# Side-chain swaps in a minibinder against a putative Se/S carrier protein

A proline at the end of a strand marked the binding site on the target, a putative Se/S carrier protein-like domain-containing protein from Eubacteriales. Around it lay hydrophobic strand residues, a loop arginine and a helix bearing several charges. All structures and binding outcomes here were computed, and none was measured.

Target sequence: MQDREYIATFNSTHHALTFERAAKNCNLKIIIMPVPRSIKASCGLAIKFSEDALDDIKSLINEKNLNYSGLYKIEDSNGKKDYIKMLQI

Starting binder, 89 residues: PSEEERARELFEAALEGIGSEDVARRVSEMFEGVIPYMPEELFRQILSYAKNLREEYGDEPDYFSDERLRELFRGYKEVAKKEAEEALQ

This is the structural model for those sequences.
Amino acid sequence: MQDREYIATFNSTHHALTFERAAKNCNLKIIIMPVPRSIKASCGLAIKFSEDALDDIKSLINEKNLNYSGLYKIEDSNGKKDYIKMLQI
Amino acid sequence: PSEEERARELFEAALEGIGSEDVARRVSEMFEGVIPYMPEELFRQILSYAKNLREEYGDEPDYFSDERLRELFRGYKEVAKKEAEEALQ
């Protein structure tokens, strides 16, 4: 079973940490990390989470009107990671 | 850059952002073994992140338990370890 990972990016540290608090309060497993260098973002902080949390993260974003600037799917091929921006989630 | 110099910079950044010497020391100690080997850009991102935590998570220094600090810095530590290992190859 494939366990794909995703990264959310933000326009500010405030938006990122507000997102983190909301996810943690719902017991969703997330990781704060530096934005990968291949992703252009205004804030250097990103949040990574796995496929298991994707639907719950989407619901949370809508329920709490969380601000984020982008959502990326992580493709891992031969030890190299590509970040594929997701259209409209 | 020496481990001692970078550890001191991180301690001072965390002290500025969190306001507790005990918490700032724990933050600086999280990166032992990797801190001199990480790229400067990543180090500066960690400094900036540490400086901003208090504004987003409250004014109380004891708000940051050991478990909470590990959660907040886990992704940065993982990236720092990976980039340090790559620099040694």

The binder met the target with helices 3 and 5. Its L42, Y76 and V79 surrounded the proline, target P34, while its E41, R68, E71 and E83 formed salt bridges. Each trial altered the working design, meaning the best binder up to that point, and was compared with it.

## Trial 1: Y76→V

For predicted binding, Y76→V was highly detrimental. The tyrosine on binder helix 5 had rested against target I32, M33 and P34, and with valine the binder could not be placed reliably. A short, branched side chain probably could not span that hydrophobic stretch. The starting design was kept.

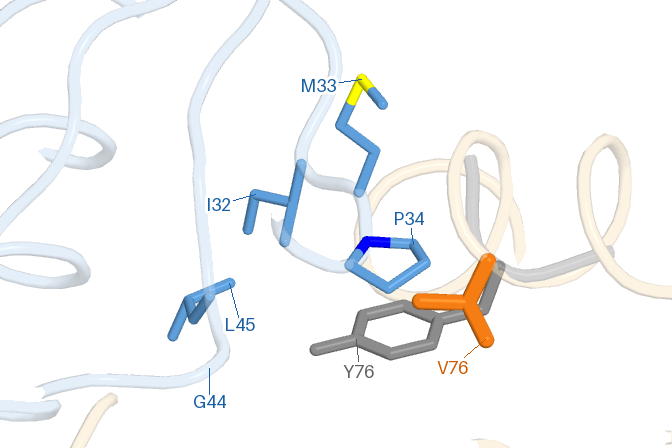
Y76→V overlaid on the earlier pose near target I32, M33 and P34, with the old side chain gray, the new one orange and target residues blue. In every panel, a dashed line is a polar contact in that particular model; the description keeps to bonds found in a majority of the models.

## Trial 2: I18→L + E56→V

Modelled binding by the I18→L + E56→V variant trailed that of the working design. Binder position 18, in helix 1, made no lasting target contact with either side chain. On helix 3, valine preserved E56's packing against target L17 and its backbone hydrogen bond to target R21, but lost the hydrogen bond and packing with target H14. Binder Y76 also left target I32. Position 56 was the likelier cause, although the swaps were not separated, and neither was kept.

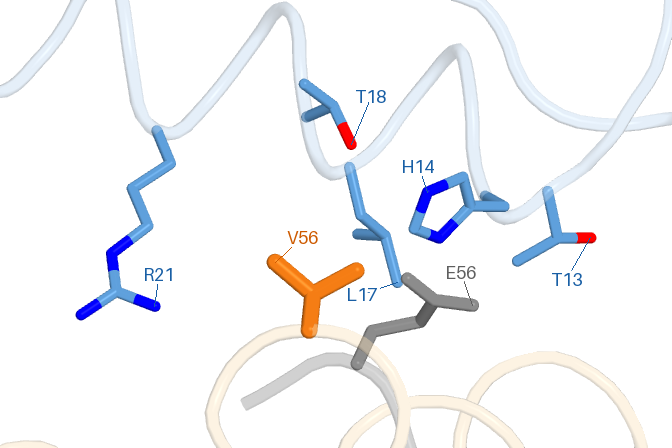
E56→V beside target H14, L17 and R21.

## Trial 3: R68→P

The main point about R68→P was that it greatly weakened the predicted interaction. Binder R68 had formed a salt bridge with target E20 and leaned on target K24 despite their like charges. The variant had no dependable binding pose and was dropped. Proline removed the charge and, lacking a backbone amide hydrogen, may also have disturbed helix 5.

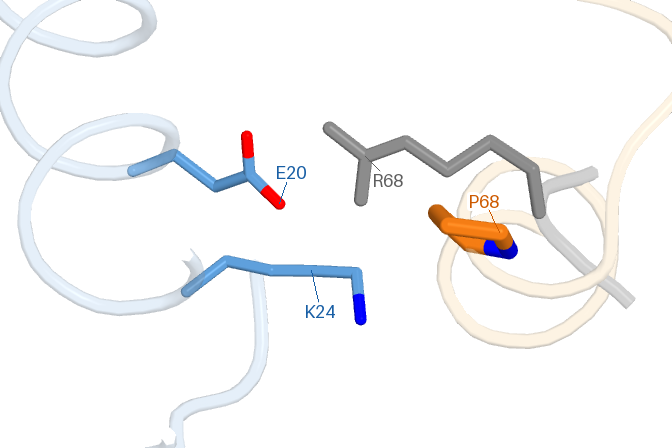
R68→P overlaid on the earlier pose, with target E20 and K24.

## Trial 4: Y76→F

The Y76→F swap seemed to help predicted binding. Phenylalanine stayed against target M33 and P34 and exchanged target I32 for L45. Along binder helix 3, Q45 reached target C43, N52 hydrogen-bonded to target T13, and L53 met target L17. Contacts were lost between binder L42 and target P34, binder E56 and target R21, and binder E83 and target R37.

Removing the hydroxyl plausibly let the ring settle better among nonpolar side chains. F76 entered the working design.

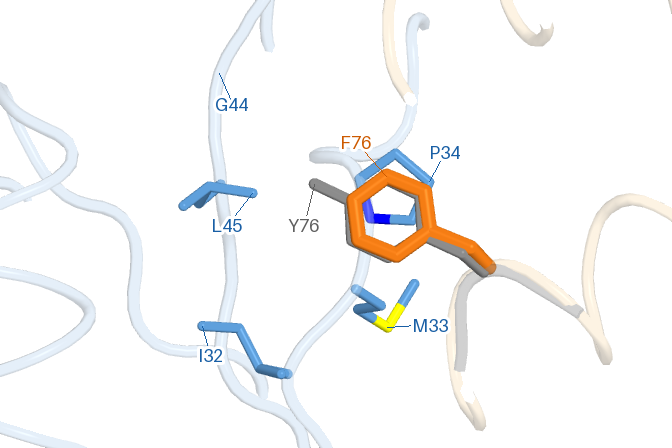
Y76→F among target I32, M33, P34 and L45.

## Trial 5: E56→D

Computed against the working design, E56→D came out negative for binding. Aspartate retained the contacts with target H14 and L17 and added a backbone hydrogen bond to target R21. Binder L42 returned to target P34, but the recently gained contacts of binder Q45, N52 and L53 disappeared. Reaching the histidine with a shorter side chain may have shifted helix 3, so the same charge was apparently not enough. E56 stayed.

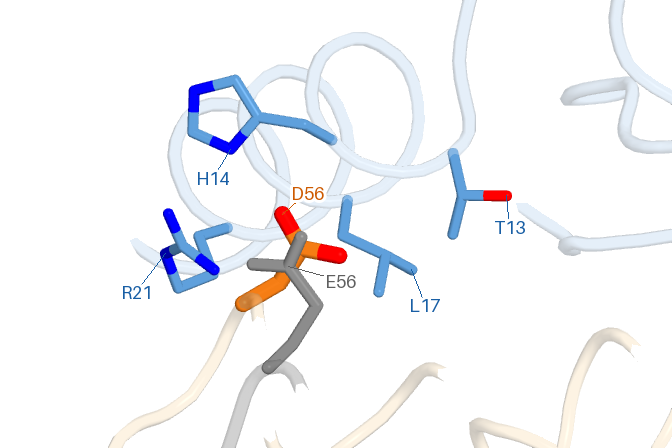
E56→D with target T13, H14, L17 and R21.

## Trial 6: N52→T + F76→D

As far as modelled binding went, N52→T + F76→D was severely detrimental. Binder N52 had hydrogen-bonded to target T13, and binder F76 had covered target M33, P34 and L45. No trustworthy pose emerged for the variant, which was discarded. A carboxylate on that nonpolar patch would shed water without gaining a partner, a likely penalty, though the threonine may have contributed.

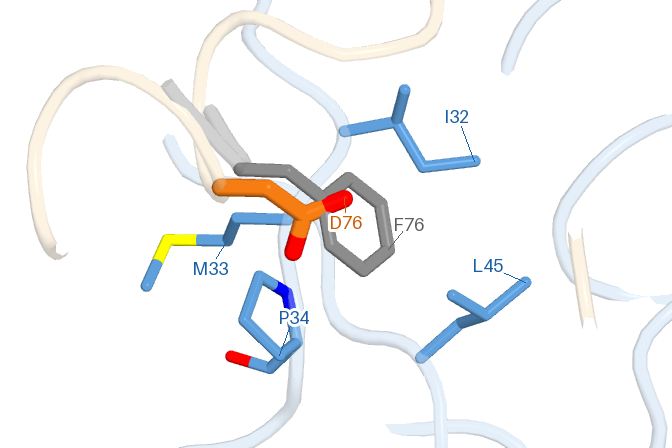
F76→D overlaid on the earlier pose, facing target M33, P34 and L45.

## Trial 7: Y49→H + E56→Y

Predicted binding with Y49→H + E56→Y fell behind that of the working design. On binder helix 3, Y49 had touched both target I32 and L45, whereas the smaller, more polar histidine reached only the former. Binder Y56 kept target L17 and gained a backbone hydrogen bond to target R21, but lost target H14. Binder Q45, N52 and L53 again gave up contacts. Either swap could have been responsible, and both were left behind.

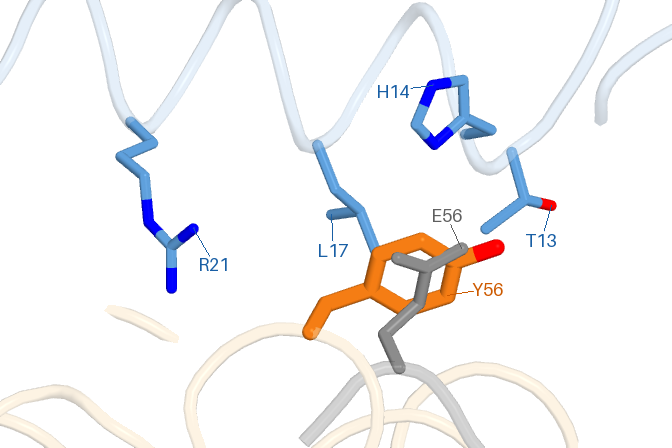
E56→Y near target H14, L17 and R21.

## Trial 8: N52→D + F76→I

What mattered about N52→D + F76→I was that it weakened the computed interaction. Binder D52 engaged target T13 as asparagine had, while binder I76 held target P34 but lost M33 and L45. New contacts, including a salt bridge from binder E83 to target R37, did not compensate. The reduced coverage pointed to the missing ring, though the new charge was not tested alone. The working design stood.

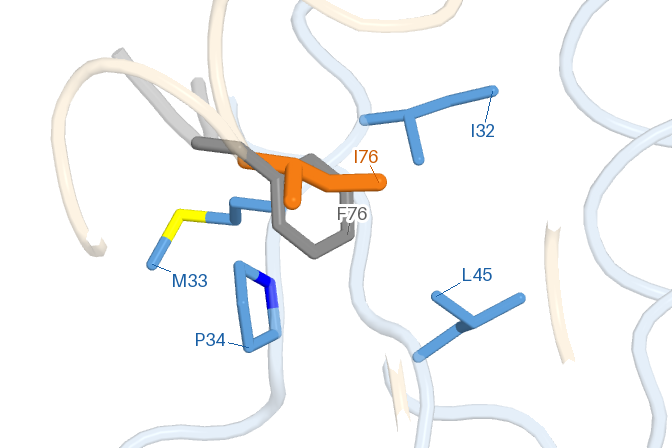
F76→I beside target M33, P34 and L45.

## Trial 9: Y49→I + L53→F

The Y49→I + L53→F pair seemed to hurt predicted binding badly. Binder Y49 had lain against target I32 and L45, and binder L53, one helical turn along, against target L17. The variant's position on the target was uncertain, leaving no new contacts to interpret. Lost reach at 49 or crowding at 53 could have spoiled the fit. Neither swap went forward.

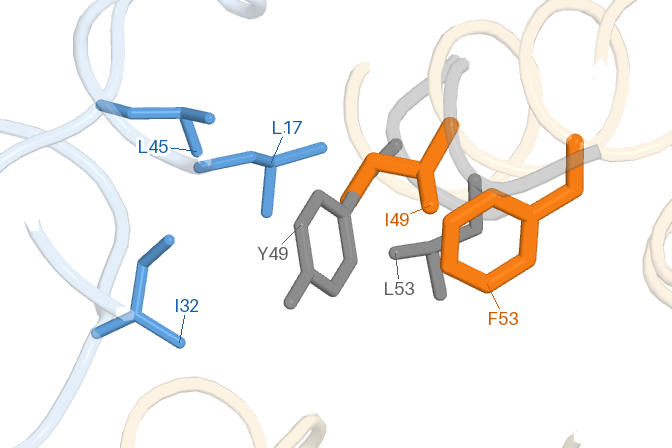
Y49→I + L53→F overlaid on the earlier pose, with target L17, I32 and L45.

## Trial 10: F76→Q

Set against the working design, F76→Q was computed to be strongly negative for binding. Where phenylalanine had packed against target M33, P34 and L45, glutamine yielded no reliable complex. This single swap supported the inference that the patch preferred a broad nonpolar face to a flexible, polar amide. F76 remained.

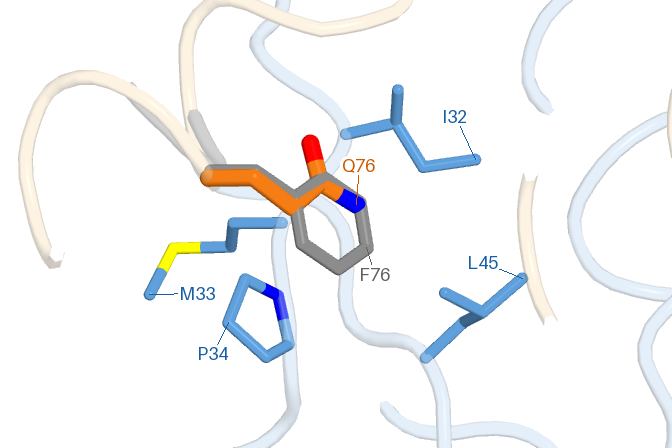
F76→Q overlaid on the earlier pose, near target M33, P34 and L45.

## Trial 11: L72→H + F76→I

In terms of expected binding, L72→H + F76→I was very detrimental. Binder L72 on helix 5 had only grazed target E20 and I32, and histidine added just a faint touch on target K24. Binder I76 again reached only target P34, and binder E41 lost its salt bridge to target R37.

The drop exceeded that in trial 8, hinting that a polar ring suited position 72 poorly, but the two trials differed at position 52 as well. The pair was rejected.

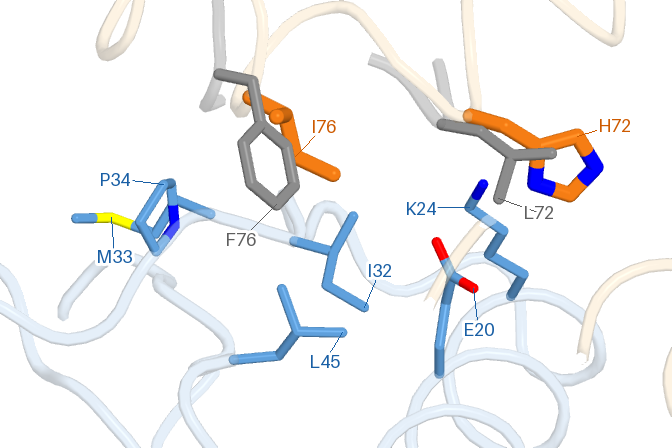
L72→H + F76→I with target E20, K24, I32 and P34.

## Trial 12: E29→S + Y49→N

Computed binding by the E29→S + Y49→N variant fell short of the working design's. Binder position 29, in helix 2, had no stable target contact before or after. Binder N49 kept target L45 but lost I32, and binder N52 left target T13. Hydrogen bonds gained to the backbone of target V35 and I32 were not enough. Loss of the ring at 49 was the more plausible cause, and neither swap was retained.

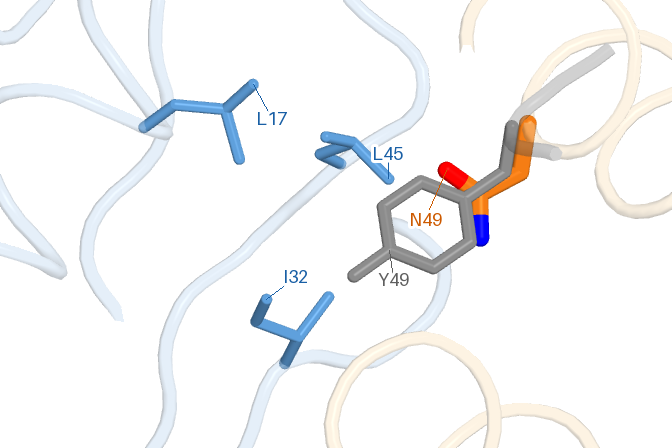
Y49→N near target L17, I32 and L45.

## Trial 13: L42→Y

The thing to know about L42→Y was that it sharply weakened the modelled interaction. The leucine on binder helix 3 had only brushed target P34. Tyrosine packed against target P34 and R37 and hydrogen-bonded to the arginine, but binder Q45, N52 and L53 lost contacts farther along the helix. The bulky ring may have gained its local contacts at the expense of the overall fit, although similar losses in milder trials left the size of this drop unexplained. L42 stayed.

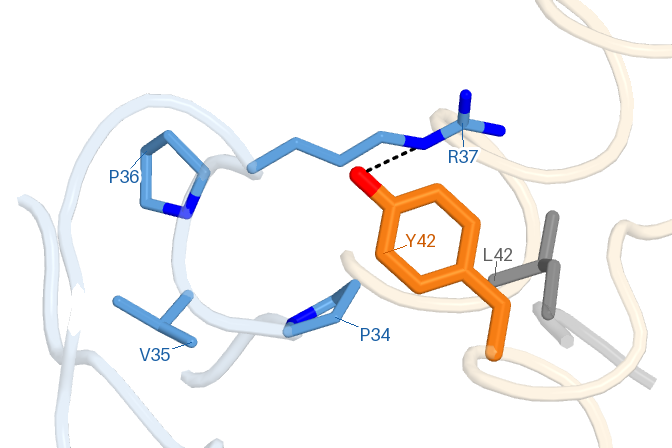
L42→Y alongside target P34, V35, P36 and R37.

## Trial 14: E41→I + N52→G

The E41→I + N52→G combination appeared to help computed binding. On binder helix 3, I41 replaced the salt bridge to target R37 with packing against target R37 and S42. Binder G52 gave up the hydrogen bond to target T13 and only skimmed target T13 and L17. Meanwhile, binder L42 and Q45 closed on target P34, and Q45 hydrogen-bonded to the backbone of target S42.

Exposed polar pairs often contribute little because water competes for them, so closer seating may have outweighed their loss. Neither swap could be credited alone, and both joined the working design.

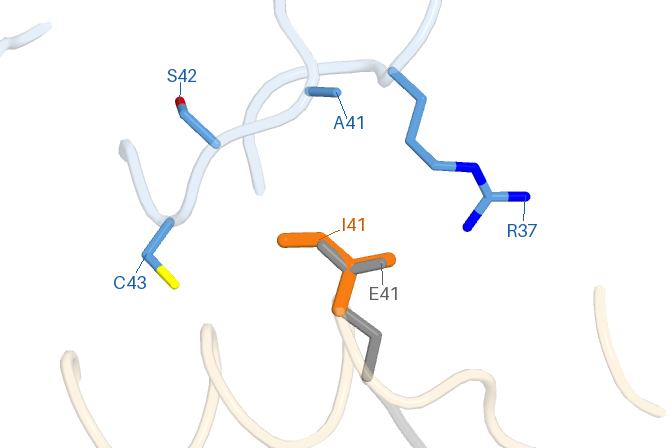
E41→I beside target R37, S42 and C43.

## Trial 15: G19→L + Y49→F

Compared with the working design, G19→L + Y49→F came out positive for predicted binding. Binder position 19, in a loop, made no persistent target contact in either form. Binder F49 covered target I32 and L45 just as tyrosine had, while packing was lost between binder Y57 and target L17, binder R68 and target K24, and binder F76 and target I32.

The contacts did not explain the gain. Shedding the hydroxyl may have eased burial of the ring, or leucine may have steadied the loop. Both swaps were carried forward.

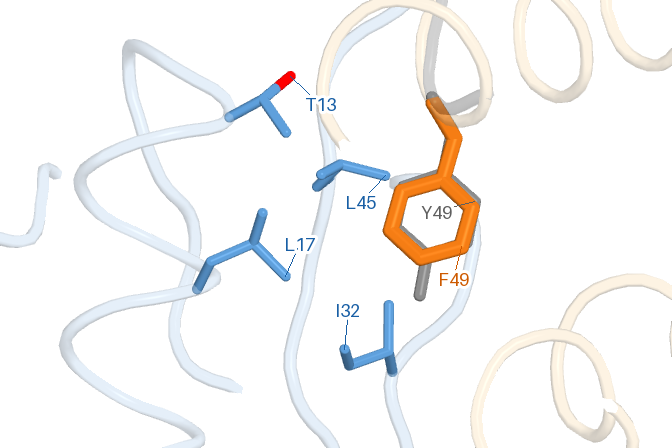
Y49→F among target T13, L17, I32 and L45.

## Trial 16: E56→Y + R74→Y

As far as predicted binding went, E56→Y + R74→Y was about neutral. Binder Y56 still packed against target H14 and L17. It traded a hydrogen bond to target H14 and a salt bridge to target R21 for packing and a hydrogen bond with target T18. On binder helix 5, Y74 lay against target I31 as arginine had. Gains and losses may have cancelled, and the working design was unchanged.

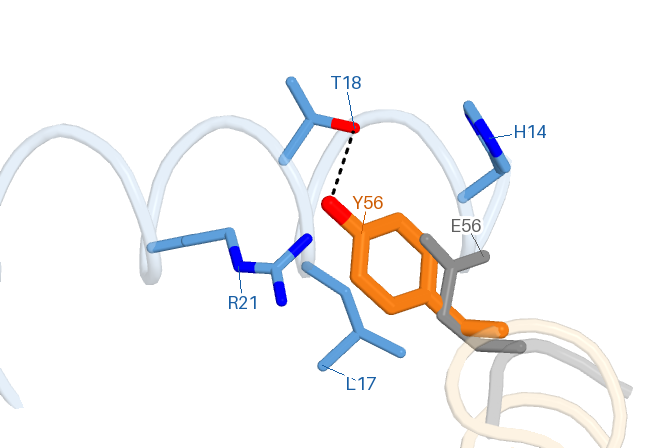
E56→Y with target H14, L17, T18 and R21.

## The resulting design: G19→L + E41→I + Y49→F + N52→G + Y76→F

The best design overall came from trial 15. It was predicted to bind far better than the start, with a confidently modelled interface.

Final sequence: PSEEERARELFEAALEGILSEDVARRVSEMFEGVIPYMPEILFRQILSFAKGLREEYGDEPDYFSDERLRELFRGFKEVAKKEAEEALQ

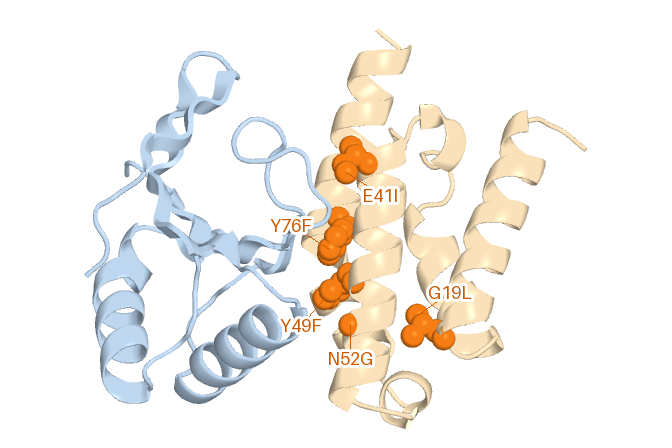
The whole final complex, with the target pale blue, the binder pale orange and side chains that differ from the start as orange spheres.

## What the predictions favored

The predictions favored two nonpolar aromatic rings over the target's strands: binder F76 on target M33, P34 and L45, and binder F49 on target I32 and L45. The evidence was firmest at 76, where phenylalanine beat tyrosine in a single swap. Every variant with a smaller aliphatic or polar residue at either position ranked lower, though many carried a second swap.

Around target P34 and the neighboring loops, the favored binder had aliphatic I41, L42 and V79, with Q45 hydrogen-bonding to the target backbone. I41 was favored together with G52, so their separate merits remained unknown. Facing the target helix, binder L53 covered target L17, and glutamate outperformed aspartate at binder position 56, where tyrosine was tolerated in one pairing.

Binder R68, E71 and E83 formed salt bridges with target E20, K24 and R37, respectively, and binder G75 made a backbone hydrogen bond with target I32. Of these four, only R68 was varied.

The predictions argued against proline at binder position 68, tyrosine at 42 and, with less certainty, phenylalanine at 53 or histidine at 72. Overall, they favored close nonpolar packing on the target's strands, with binder helix 3 well seated alongside.